# Designing a nanobody against a copper(I)-binding protein

Target, a copper(I)-binding protein from Hyphomicrobiales: MMPLSRSFRSLLAAGLIAAGGSAFAQGAGPIEVGDLTISHAWTRATPPGAPSAGGYLTISNAGSESDRLVSVSAPFAKESVVHSMSMQDGVMKMRAMSEGLEIQPGESVTLEPGGNHVMFMGLRSALTEGKSVPATLTFARAGKVEISLPTARIGATQPPEASK

Starting nanobody, numbered sequentially along the chain: QVQLQESGGGLVQAGGSLRLSCAASGSDFSLRIMGWYRQAPGKQRELLASITPSGKTNYADSVKDRFTISRDNAKNTVYLQINSLKPEDTAVYYCNSRLRRYGGPAESYWGQGTQVTVSS

Predicted starting complex, target first:
Amino acid sequence: MMPLSRSFRSLLAAGLIAAGGSAFAQGAGPIEVGDLTISHAWTRATPPGAPSAGGYLTISNAGSESDRLVSVSAPFAKESVVHSMSMQDGVMKMRAMSEGLEIQPGESVTLEPGGNHVMFMGLRSALTEGKSVPATLTFARAGKVEISLPTARIGATQPPEASK
Amino acid sequence: QVQLQESGGGLVQAGGSLRLSCAASGSDFSLRIMGWYRQAPGKQRELLASITPSGKTNYADSVKDRFTISRDNAKNTVYLQINSLKPEDTAVYYCNSRLRRYGGPAESYWGQGTQVTVSS
């Protein structure tokens, strides 16, 4: 039936198992800035009065030159920094990355719970599940880009399902 | 740890085509930049093509018109279609995966390679 090709809704039952259209919990993206791609951007909800929240995303550098995430800003937080996680004397330590986060040519770098991440500090209001919030990333080479962070449930370890 | 396995190489006449495949293990394939490289005997390994998690592609000028990289995230597989092959395309072809997570060093992983031999 020729009209069935225009009604791709009827293909959902088989195609969804193959992950054809919508991916599972992917976060926001992709957004391109220079040679970089920002993908899987997300945050998670906070209880009322929480002082901070994490920010997560993947940065891919398809170019031939390195770049560096030098700063993050967000209107909902007083200050935003990139943190690294490291082992020091058998203890996991969280430290601000004062020199920024380098993304080498051909590299993807993922900021995620339990790893390197953005910390939004001095929250002006709680982050609410299902509401996206904006942030601005500044890269040494690619410049500034504004991204949207879908907000997953409190305690989530992966992005919320893609919102439309 | 990621394991990469290339396939699809072989002997082909000049002007012919092959489709190379690289199967990747692991649950984080969708986060990875994937790349194809080749190395002829006595030469340095050269980058041919790369593809980002979102599907953005890059190509070396020498192969831009003849090679096409693609990926299938559902199958954890990256492909290289290599057309209009010339004897100078004879090499071992490698796929590569690169990701940095958990504050650790960058993970860069190579397959064993697949031989492509182009005869005149």

All structures and outcomes described here are model predictions, and none comes from an experiment.

## 1. S30L + R101Y

S30L + R101Y is predicted to destabilize the complex. In the starting binder, S30 in CDR1 grazes target H40, and R101 in CDR3 forms a salt bridge with target E112. Tyrosine cannot supply that positive charge, which may explain the loss, although the variant has no reliable pose and either mutation could be responsible. Neither is kept.

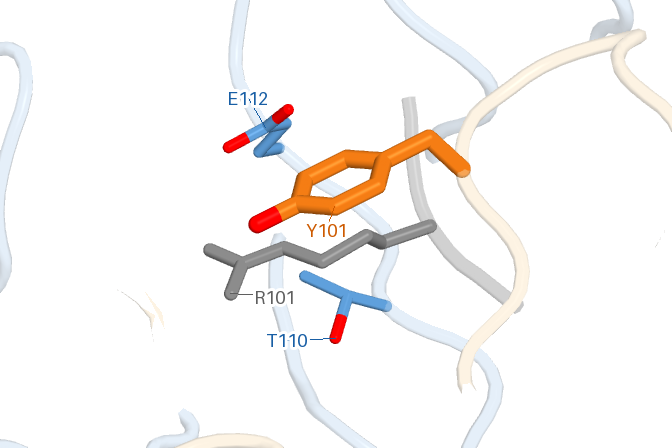
R101Y near target T110 and E112, with the old side chain gray, the new one orange and target residues blue. These views use one predicted model apiece and draw its polar contacts as dashes; the description keeps to bonds found in a majority of the models.

## 2. L99Y + G103A

The variant L99Y + G103A is expected to be a stronger binder. In CDR3, L99 rests against target S108, whereas tyrosine also reaches target T110 and hydrogen-bonds to it. G103 only brushes target M85 and N116, but alanine makes backbone hydrogen bonds to both, perhaps because it restricts the loop's flexibility. Nearby, binder R101 gains a backbone bond to target N116, and binder Y102 settles against target M85 and M92. Both mutations are carried forward, with their separate contributions unknown.

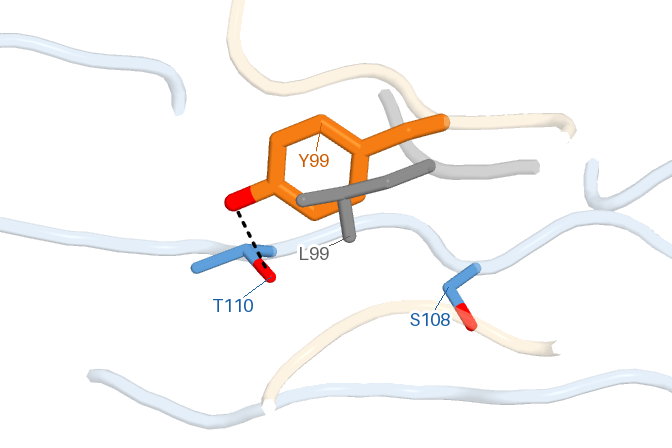
L99Y beside target S108 and T110.

## 3. L31F

L31F is predicted to be tolerated, with no clear gain. Like leucine, phenylalanine at this CDR1 position lies against target H40 and keeps the backbone hydrogen bond to target S108. The larger ring thus appears to fit without adding anything useful. Elsewhere, binder K56 loses a salt bridge to target E32. The best design so far retains leucine.

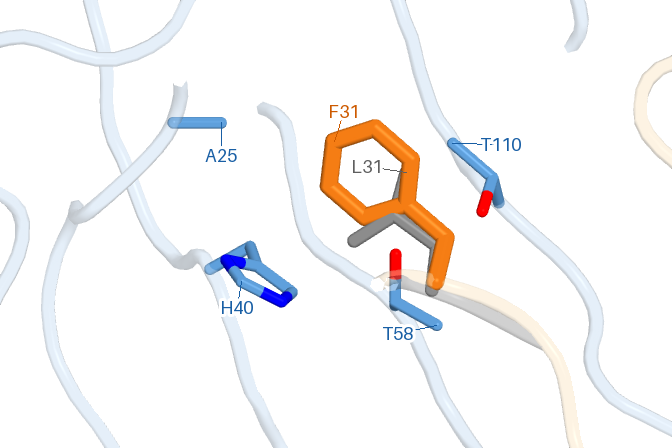
L31F near target H40, T58 and T110, with the old binder laid onto the new pose.

## 4. S54G + Y102R

Together, S54G + Y102R are predicted to stabilize the complex. Glycine at CDR2 position 54 gives up most of serine's contact with target P30, while binder T52 gains packing against target T37. In CDR3, Y102 touches target M85, M92 and G115, and its backbone bonds to target N116. Arginine keeps the M92 contact and hydrogen-bonds to the backbone of target G114, probably helped by its long, flexible side chain. These exchanges do not clearly explain the gain. Both mutations are kept.

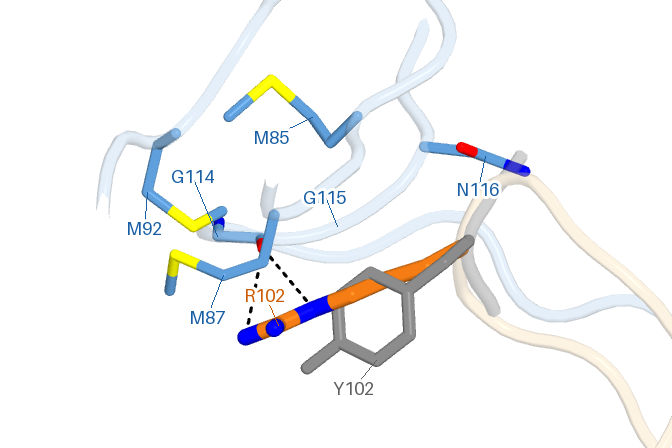
Y102R among target M85, M92, G114, G115 and N116.

## 5. P53M + R98G

P53M + R98G is predicted to be severely damaging, and no dependable pose emerges. Binder P53 in CDR2 only skims target S39, H40 and S60. Binder R98 in CDR3 is much more engaged, hydrogen-bonding to target Q104 and the backbones of P105 and S108 while lying against E107. Glycine removes that side chain, and replacing proline may also loosen CDR2. The variant is discarded.

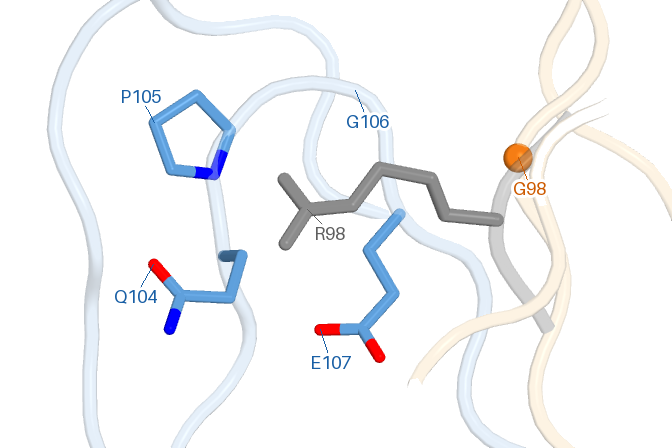
R98G beside target Q104, P105, G106 and E107.

## 6. S30L + R100E

With S30L + R100E, the nanobody is expected to be a much weaker binder. R100 in CDR3 forms a salt bridge with target E107, touches V109 and hydrogen-bonds to the backbones of E102, S108 and T110. Glutamate would put a negative charge near E107, so repulsion is plausible. However, there is no trustworthy pose, and S30L, near target H40, also appeared in unfavorable variant 1. Both mutations are dropped.

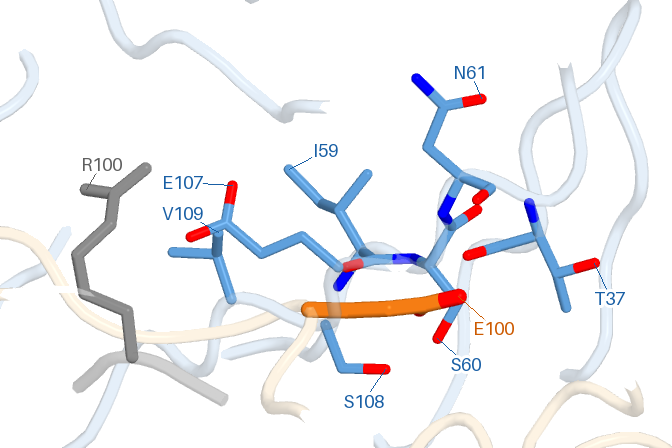
R100E near target E107, S108 and V109, with the variant laid onto the earlier design's pose.

## 7. R102Y + A103G

R102Y + A103G, which restores the starting residues at these CDR3 positions, is predicted to destabilize the complex greatly. Tyrosine touches target G115 but lacks arginine's contacts with target M92 and G114. Glycine loses alanine's backbone bonds to target M85 and N116 and its packing against S86, and binder R101 also releases N116. Since Y102 worked alongside A103 in variant 2, losing alanine may be the larger problem. R102 and A103 stay.

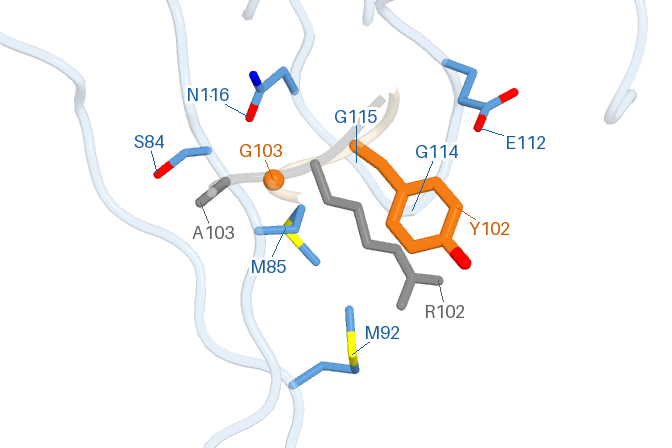
R102Y + A103G near target M85, M92, G114, G115 and N116.

## 8. L31T + A106F

The pair L31T + A106F is predicted to be highly damaging. Threonine offers less nonpolar surface than binder L31 for packing against target H40. In CDR3, binder A106 sits just within reach of target E107, where a phenyl ring might crowd the interface. Without a reliable pose, neither explanation can be singled out, and neither mutation is retained.

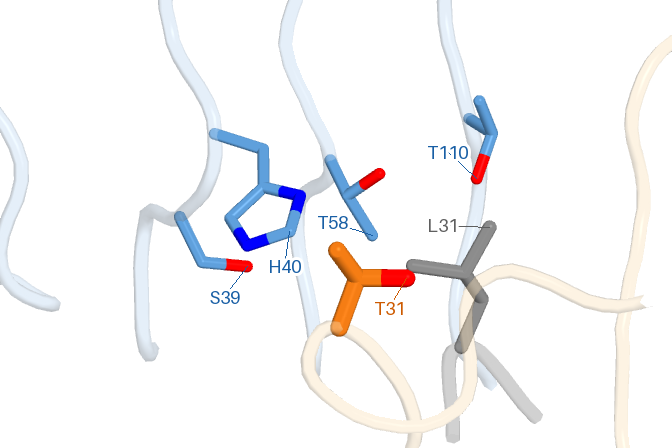
L31T near target S39, H40, T58 and T110.

## 9. R98Y

R98Y alone is expected to make a far weaker binder, and the variant has no convincing pose. A rigid, neutral ring probably cannot reproduce arginine's hydrogen bonds to target Q104 and P105 or complement the acidic E107. This single mutation shows that position 98 matters in its own right, so arginine stays.

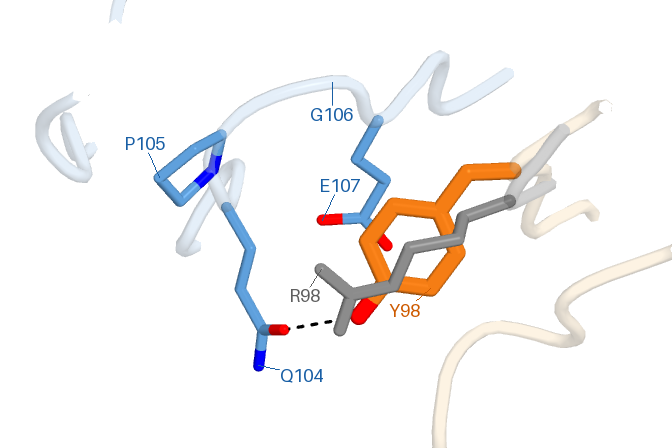
R98Y beside target Q104, P105, G106 and E107.

## 10. I33F + S50R

I33F + S50R is predicted to destabilize the complex severely. Binder I33 in CDR1 nestles against target A62, G106, E107 and S108, with a backbone bond to S108. Binder S50, by CDR2, lies at the fringe of target A62. Both replacements are larger and may overfill this shared space, though no reliable pose is available to check. The original residues remain.

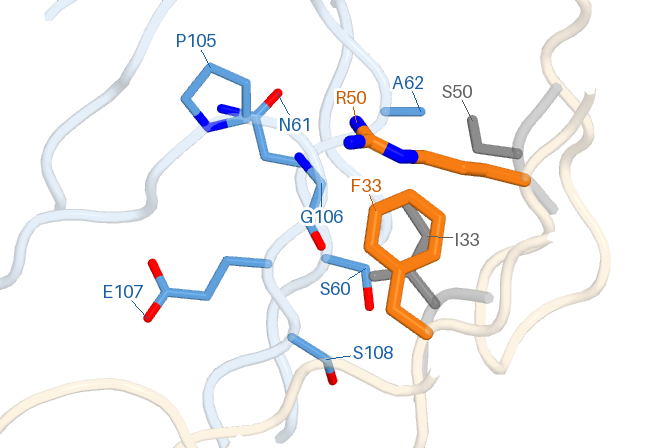
I33F + S50R near target A62, G106, E107 and S108.

## 11. R32V + R100N

For R32V + R100N, the prediction is a much weaker binder with no settled pose. Binder R32 in CDR1 makes only glancing contact with target S108, though it could help shape its loop. Asparagine at binder position 100 is short and neutral, so it cannot form the salt bridge to target E107. That loss is the more evident explanation, but it is not isolated. The variant is set aside.

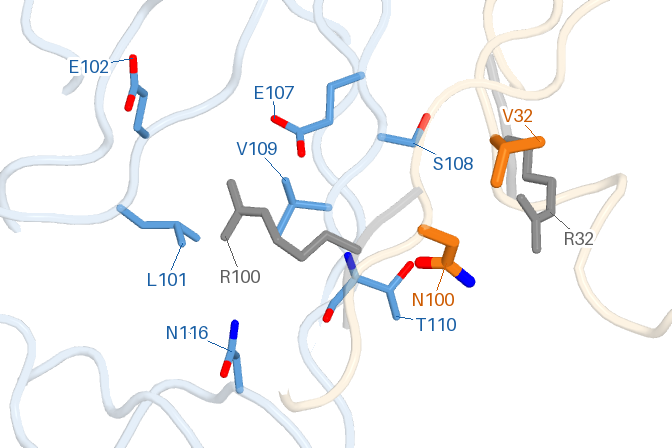
R32V + R100N near target E102, E107, S108 and T110, with the variant laid onto the earlier design's pose.

## 12. L31R + G54A

Combining L31R + G54A is predicted to be very damaging. Arginine brings a charge to the spot where binder L31 packs against target H40, and burying it could be costly. Alanine adds only a methyl group near target P30, where serine was accommodated earlier, so position 31 is the likelier cause. The pose is too uncertain to confirm this, and both mutations are rejected.

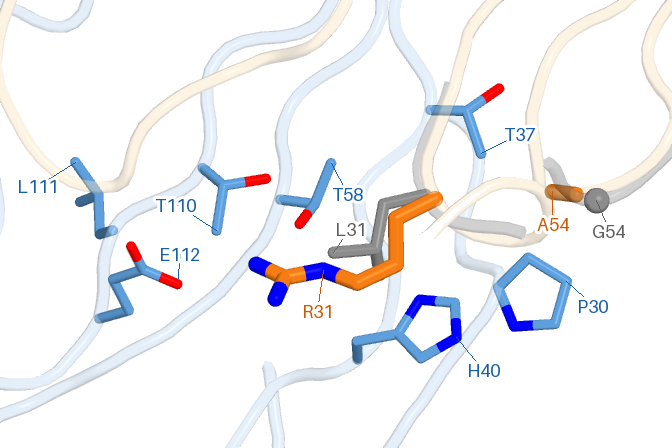
L31R + G54A near target P30, H40, T58 and T110, with the variant laid onto the earlier design's pose.

## 13. Y99L + R100S

Y99L + R100S is expected to give a far weaker binder, and it yields no credible pose. Leucine cannot make the side-chain hydrogen bond from binder Y99 to target T110, but it was accommodated in the starting design. Serine lacks the reach and charge that binder R100 offers target E107, making it the stronger suspect. The best design so far is unchanged.

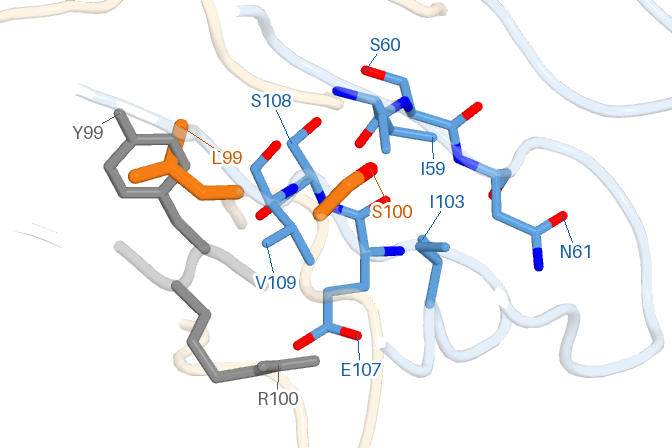
Y99L + R100S near target I103, E107, S108 and V109, with the variant laid onto the earlier design's pose.

## 14. S30D + Y99L

S30D + Y99L is predicted to be advantageous. Where binder S30 only grazed target H40, aspartate packs against it and forms a hydrogen bond, a natural pairing of carboxylate and histidine. Binder L99 gives up tyrosine's hydrogen bond but still covers target S108 and T110. In CDR2, T52 gains a hydrogen bond to target T37 and contact with A62, while K56 trades its bond to target G34 for packing against D35. Both mutations are carried forward, and the result points to R100S as the problem in variant 13.

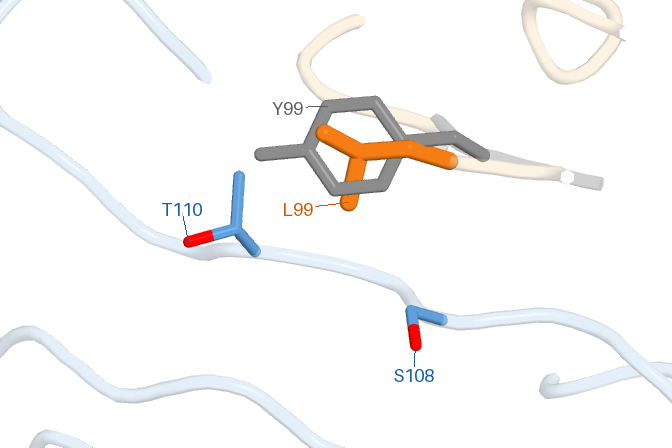
Y99L beside target S108 and T110.

## 15. L31I

On its own, L31I is predicted to stabilize the complex. Isoleucine preserves leucine's contact with target H40 and backbone bond to S108, and adds packing against target T58 and T110. The two amino acids are the same size, so the gain probably comes from shape: a nonpolar side chain that branches nearer the backbone seems to fit these strand residues better. The mutation is kept.

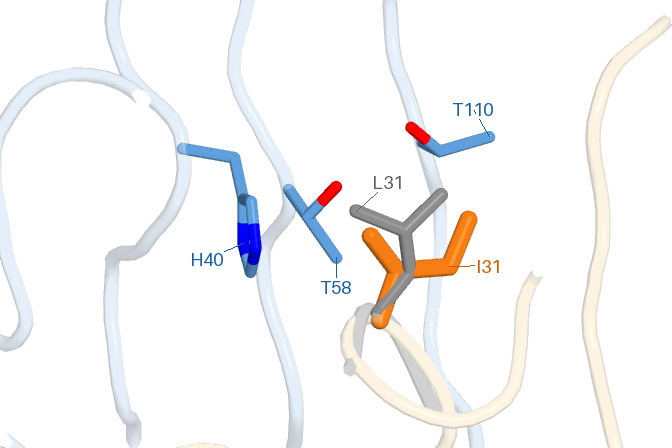
L31I against target H40, T58 and T110.

## What the predictions favor

Variant 15 is the best design overall. It carries S30D + L31I + S54G + Y102R + G103A, has a confidently modelled interface and is expected to be a much stronger binder than the starting nanobody.

Final sequence: QVQLQESGGGLVQAGGSLRLSCAASGSDFDIRIMGWYRQAPGKQRELLASITPGGKTNYADSVKDRFTISRDNAKNTVYLQINSLKPEDTAVYYCNSRLRRRAGPAESYWGQGTQVTVSS

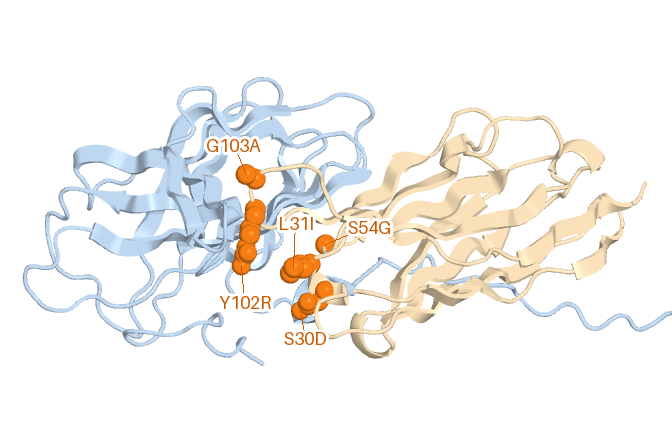
The final complex, with the target pale blue, the binder pale orange and side chains that differ from the start as orange spheres.

The interface centers on the target strand from E107 to E112, which CDR1 and CDR3 grip through backbone hydrogen bonds. The predictions favor arginine at binder position 98, facing target Q104 and P105, and at positions 100 and 101, pairing with target E107 and E112. Only position 98 was tested alone, but every variant that replaced one of these arginines fared worse.

Around that core, the favored binder has medium-sized nonpolar side chains: isoleucine at 31 and 33, and leucine at 99, where tyrosine also fits. Aspartate at 30 suits target H40, while R102 and A103 hold CDR3 against target M92 and M85. In CDR2, glycine is accepted at 54, and T52 and N58 supply hydrogen bonds.

On the more tentative evidence of paired mutations, the predictions argue against leucine at binder position 30, polar or charged residues at 31, glycine at 103, and added bulk at 33, 50 or 106.